Reading the interface between a minibinder and a YEATS domain

The binder covers a surface of a YEATS domain-containing protein made of loops and short stretches of strand, which offer exposed backbone, aromatic rings and scattered charges. All structures and binding outcomes here are computational estimates, with no measurement behind them.

Target: MSVVVKIELGHNAIEKDKPTKEGYTHDWNVFVRGPNGCAIEHFIEKVVFHLHESFPKPKRVKKEPPYSVAESGYAGFTMPIDVYFRTKEEPKKVKYIYDLYLRVGHAVNNIRLEKLTFQNPLEDFRKKLLLAGGVNILNYAFPLYSEMHYLPLGPIFTKNA

Starting minibinder, 63 residues: RIEIVRMVYNDDNRTADVTFYFYLPDGSRLSLILELPATMSEEEAIRAARRRSSHFEALLRAR

The predicted pose of the binder on its target:
């Protein structure tokens, strides 16, 4: 029995009325959250946001909700985001590449929905997934080299991967 | 150093959301999205982006 769970990655950005002395033109926040308030902390150990190297302490670790980082900046950049699972099995995490983009003169409110499928999770982890709003589904047959076209959107995590 | 990577047209007001990449000497790739008139030439669009980005290198050195 597999479990599918959903998470949202997203960001908000707004241009400041006037740039700061440092030249910062925007305020933004980036987040990982459960759709409709689902308690994803049940299966997520921590979220790591890798900010652009120009930021002080660019590795931002959030071990509990809200999994969010707020900063000021002057341009968009690509942000790796690591989501760590509360599991004894591999894989322990998934890595996303998030486009933290800024618009001049307009607010940004972006949400990127991601589905995660865990095939035959151990019972302890299955319970955590269900508490986070996960739903049981029929197992996918996952042949060695084929049938990827029939998998749900987002990464698939299996035992003995 | 400035590349147009995407245009998304808005028919309602005859504009486009133009995504620019800025490639800096330190290897950084930064981005901005500007809403520009759909009739604007590529040269004019790049010029608008360059005016916005003129300070990026100085800001990087200040950090």

The binder's third strand forms backbone hydrogen bonds with target G76, L102 and V104, while its helix lies against target Y74, A75 and V104. Each trial alters the incumbent, the best design so far.

Trial 1. Binder S31, in the third strand, pairs backbone to backbone with target G76. What does S31N do?

Prediction: Affinity is computed to rise, and S31N is kept. Asparagine preserves the pairing and adds packing against target G76 and Y101, probably through its longer reach. Elsewhere, binder L32 meets target A75, and binder R63 gains contact with target F55 and a hydrogen bond to the S72 backbone.

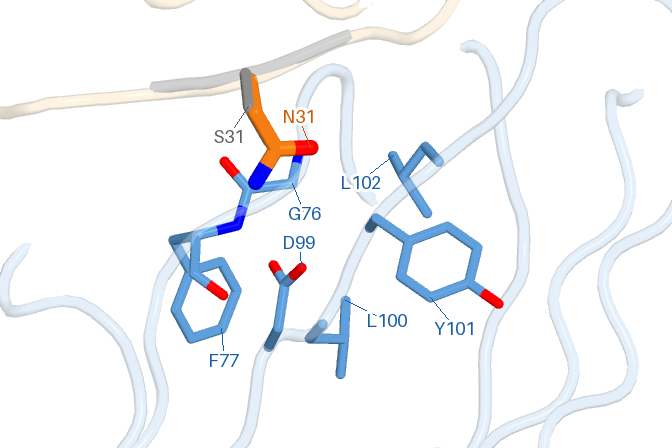
S31N near target G76 and Y101, with the old side chain gray, the new one orange and target residues blue. Here and below, any dashes link polar atoms that lie close in one sampled model; the discussion ignores those that don't recur across predictions.

Trial 2. Binder R1 begins the first strand and has no stable contact with the target. How does R1M fare?

Prediction: It outperforms the incumbent in silico and is carried forward. Methionine makes no lasting contact either, so the contacts leave the gain unexplained.

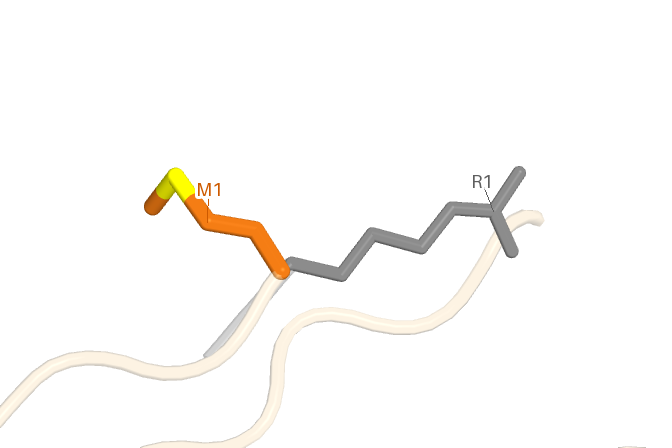
R1M, with no target residue near enough to draw.

Trial 3. Binder I33, in the third strand, rests against target Y101 and R103 and pairs with the backbone of L102 and V104. What follows from I33Y?

Prediction: A large predicted loss, with no reliable placement of the binder. The tyrosine ring may be too bulky to fit while the backbones stay paired.

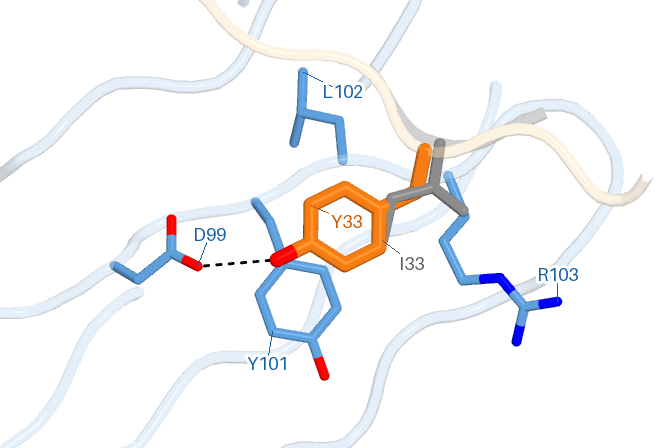
I33Y beside target Y101, L102 and R103.

Trial 4. In the incumbent, binder N31 touches target G76 and Y101 and also hydrogen-bonds to the L102 backbone. What happens with N31T?

Prediction: Predicted affinity falls sharply, and the binding geometry becomes uncertain. Shortness alone is an unlikely cause, since serine allowed a defined complex. Threonine's branch next to the backbone may crowd the pairing with G76.

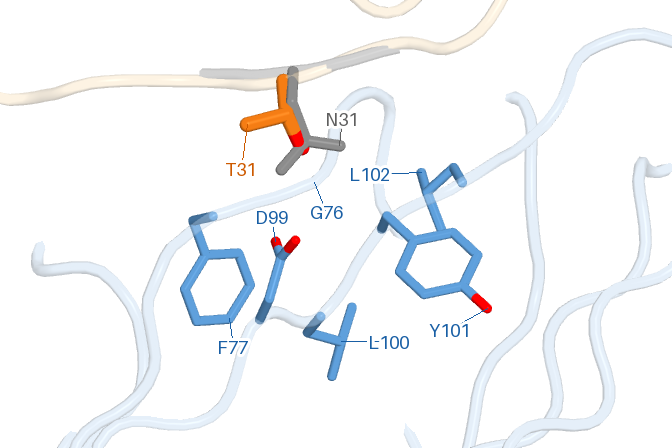
N31T among target G76, Y101 and L102.

Trial 5. Along the third strand, binder L30 lies against target Y74 and A75, and binder E35 touches and hydrogen-bonds to target H106. How does L30N/E35P compare?

Prediction: It underperforms badly in silico and yields no dependable complex. Asparagine puts a polar group on a hydrophobic patch, while proline removes the carboxylate and can distort a strand. Either or both could be responsible.

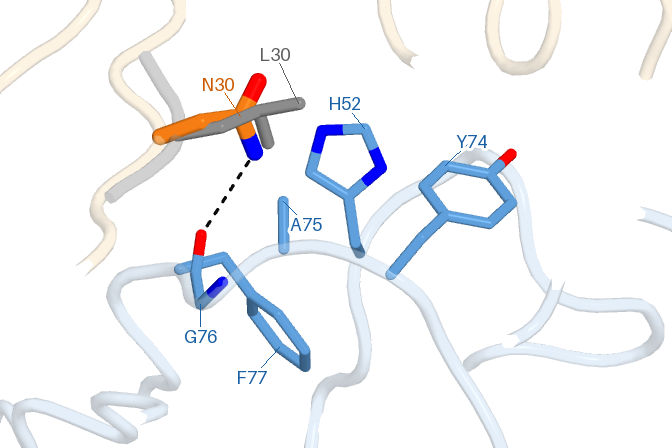
L30N near target H52, Y74 and A75.

Trial 6. Binder R52, on the helix, forms a salt bridge with target E15 and leans on V104. What does R52W bring?

Prediction: Predicted affinity is far lower. Tryptophan still touches V104, but the salt bridge disappears and binder L30 leaves target Y74. New contacts from binder N31 to the target L100 backbone and binder L32 to target L102 apparently cannot compensate.

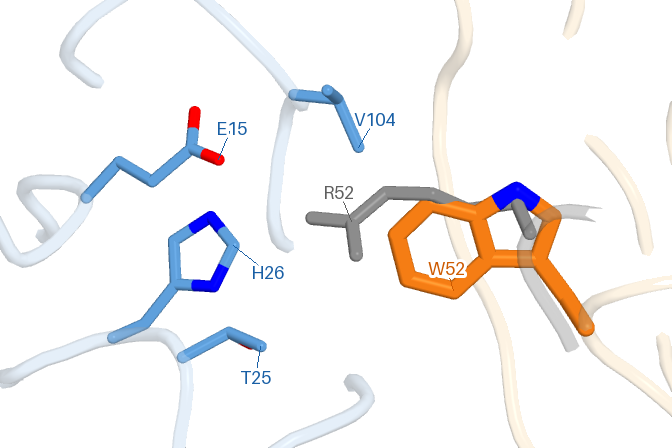
R52W with target E15, H26 and V104.

Trial 7. Binder N31 engages target G76, Y101 and L102, and binder R52 engages target E15 and V104. What is the effect of N31S/R52K?

Prediction: A predicted loss. Serine retains only the G76 backbone pairing, and lysine, although positive, loses the salt bridge and merely grazes V104. Serine already trailed asparagine in trial 1, so lysine's share is unknown.

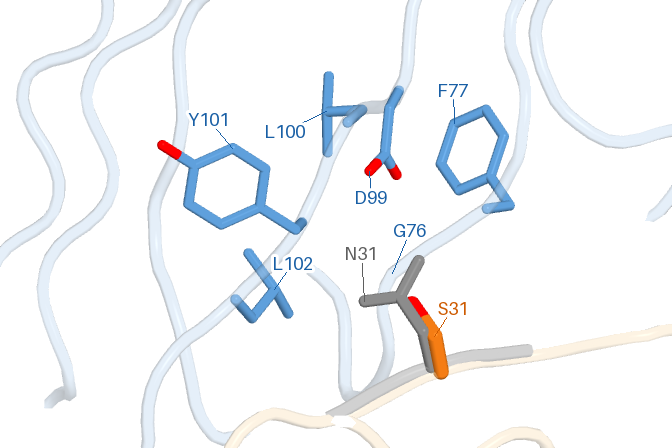
N31S beside target G76, Y101 and L102.

Trial 8. Neither binder A16, in the second strand, nor binder H55, on the helix, touches the target consistently. What comes of A16V/H55R?

Prediction: Predicted affinity is higher, and both substitutions join the incumbent. Neither makes a persistent target contact. Valine suits strands and arginine suits helices, so the fold may benefit, but the two effects cannot be separated.

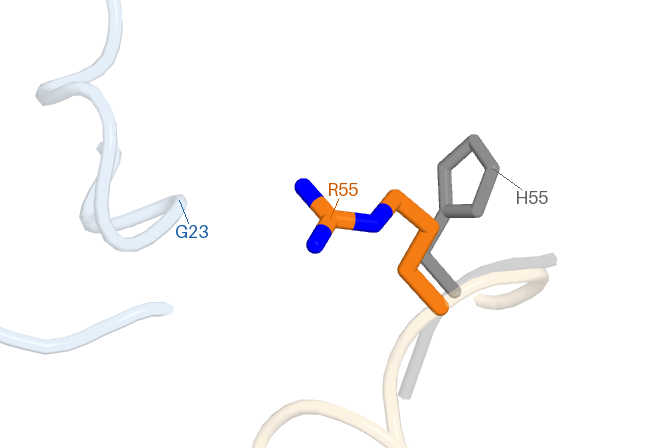
H55R near target G23.

Trial 9. Binder L59, on the helix, sits against target G23 and Y74. What does L59A do?

Prediction: Predicted affinity falls. Alanine touches target Y24 and Y74, and binder L60 and A62 reach target Y74 and E22 respectively, but binder L32 loses target V104. The smaller side chain may let the helix settle differently, at a cost to strand packing.

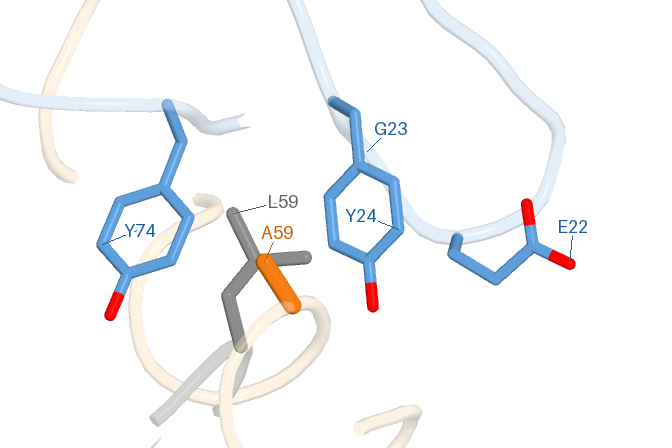
L59A among target E22, G23, Y24 and Y74.

Trial 10. Binder L60, also on the helix, only brushes target H52, S54 and Y74. How does L60K fare?

Prediction: It underperforms in silico. Lysine skims target H52, E53 and Y74 without forming a salt bridge. Binder L30 gains target H52 while binder L32 loses V104, again suggesting a less favorable seating.

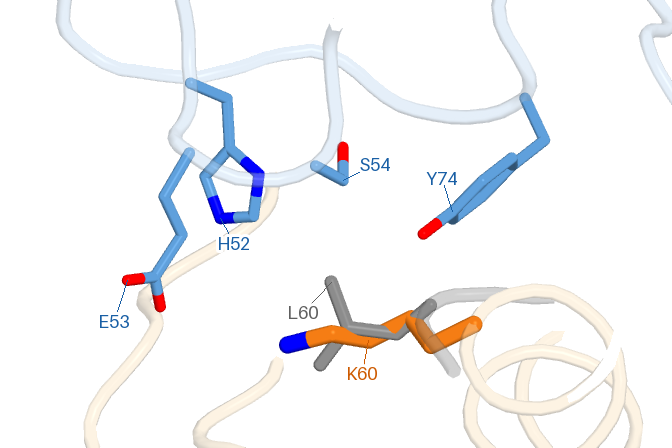
L60K near target H52, E53, S54 and Y74.

Trial 11. Binder I33 contacts target Y101 and R103 while pairing with L102 and V104. What happens with I33V?

Prediction: Predicted affinity is about level, and the incumbent stays. Valine preserves all these contacts, probably because it shares isoleucine's compact, branched shape, which tyrosine lacks.

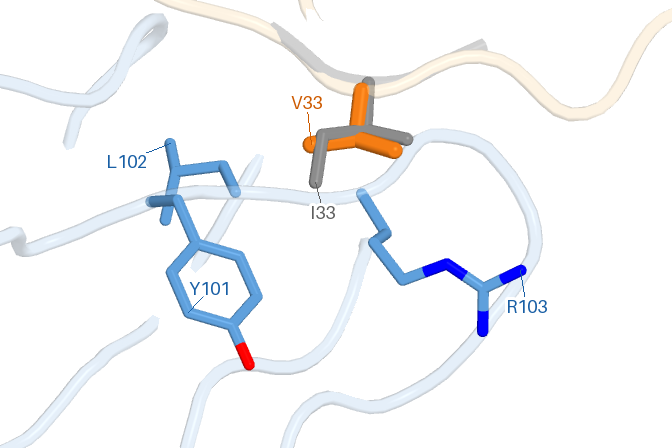
I33V beside target Y101, L102 and R103.

Trial 12. Binder V5, in the first strand, has no regular partner on the target. What follows from V5R?

Prediction: Essentially no change in silico, so V5 remains. Arginine finds no partner either, consistent with a position outside the interface.

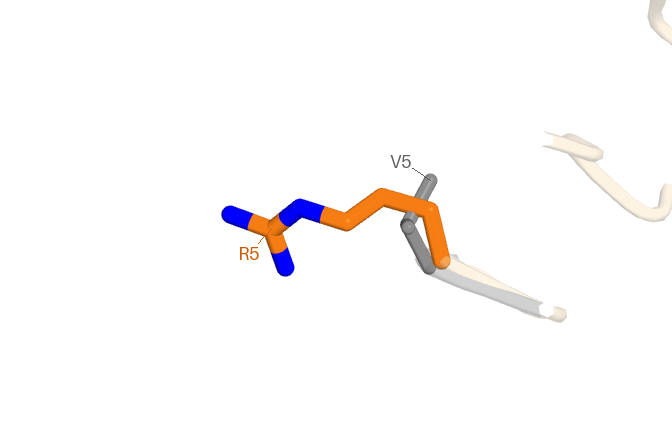
V5R, with no target residue within drawing range.

Trial 13. Binder R29, in the third strand, hydrogen-bonds to target T78. How does R29L compare?

Prediction: Predicted affinity is lower. Leucine's side chain cannot form that bond, and its glancing contact with target G76 and F77 seems a poor replacement.

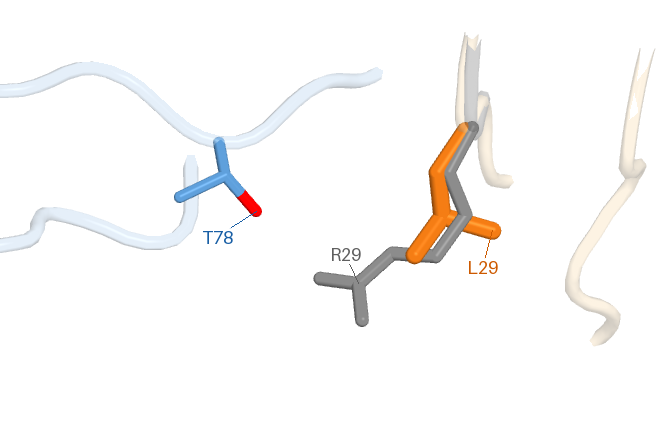
R29L next to target T78.

Trial 14. Binder N31 meets target G76, Y101 and L102. Binder R63, at the chain's end, lies against target Y24, S54 and F55 and hydrogen-bonds to the S72 backbone. What does N31L/R63N do?

Prediction: Predicted affinity falls steeply, and the binder has no trustworthy position. Leucine lacks asparagine's hydrogen-bonding amide, and asparagine lacks arginine's reach, so both may contribute.

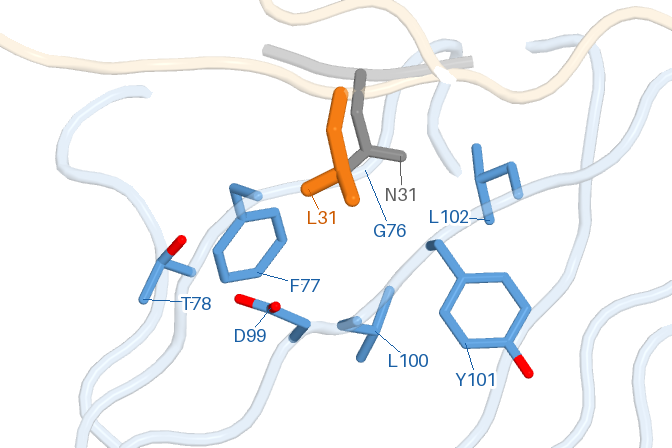
N31L among target G76, F77, Y101 and L102.

Trial 15. Binder Y21, in the second strand, makes no sustained target contact, whereas binder R63 spans target Y24, S54, F55 and S72. What comes of Y21W/R63Q?

Prediction: A predicted loss. Tryptophan gains no stable contact, and glutamine holds only S54, by packing and a hydrogen bond. The reduced reach at position 63 is a plausible cause, though it is not isolated.

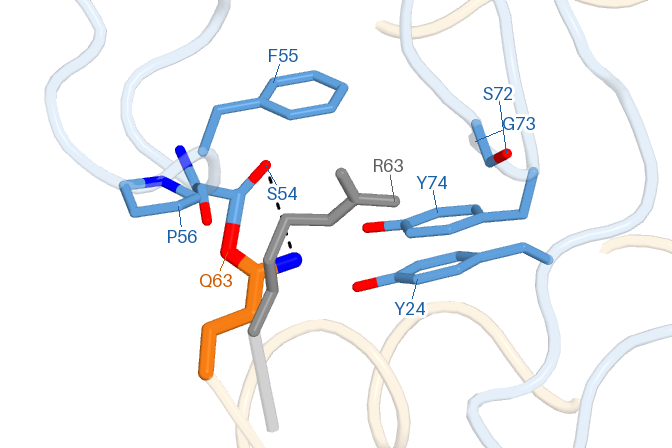
R63Q with target Y24, S54, F55 and S72.

Trial 16. Binder A45 sits on the helix, clear of the target. What is the effect of A45M?

Prediction: It roughly ties the incumbent in silico and is not adopted. Methionine also stays out of contact, which probably explains the tie.

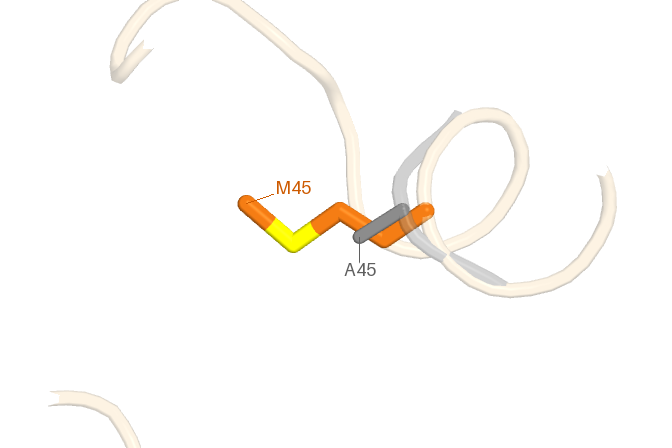
A45M, with no target residue close enough to show.

Trial 17. Binder R55, on the helix, has no firm contact with the target. How does R55Y fare?

Prediction: A large predicted loss. Tyrosine lightly touches target P19, G23 and T25, while binder R63 loses target Y24, F55 and the S72 backbone. The ring may shift the helix enough to dislodge the chain's end.

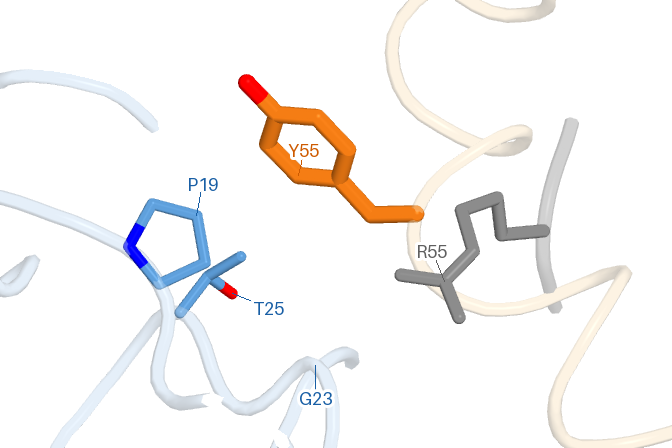
R55Y near target P19, G23 and T25.

The best design is the incumbent from trial 8, carrying R1M/A16V/S31N/H55R. Its predicted affinity is far higher than the starting design's, and its interface is modelled with confidence.

Final design: MIEIVRMVYNDDNRTVDVTFYFYLPDGSRLNLILELPATMSEEEAIRAARRRSSRFEALLRAR

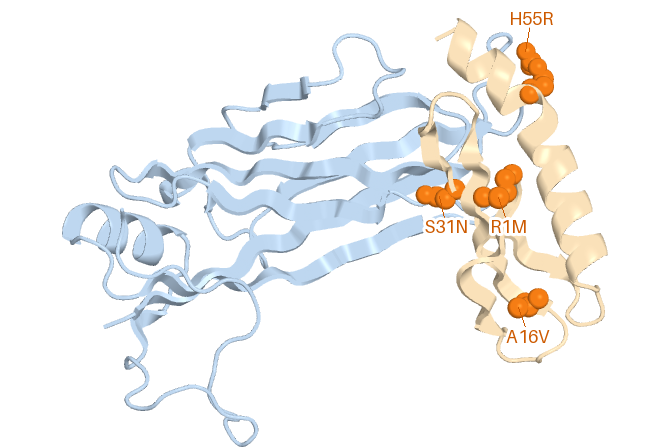
The final complex, with the target pale blue, the binder pale orange and side chains that differ from the start as orange spheres.

The predictions favor a binder strand paired with the backbone of target G76, L102 and V104. On that strand they prefer asparagine at 31, isoleucine or valine at 33, and arginine at 29 to reach target T78. Binder L30, L32, L34 and F56 supply hydrophobic packing, while binder D17 and E35 meet target R103 and H106 respectively, though none of these is tested alone.

Along the binder's helix and tail, the predictions favor arginine at 52 facing target E15, leucines at 59 and 60, and probably arginine at 63 reaching target Y24, F55 and S72. Binder M1 and the V16/R55 pair help in silico without lasting target contacts. The choices to avoid are tyrosine at 33 or 55, tryptophan at 52, threonine at 31, and substitutions likely to disturb the paired strand.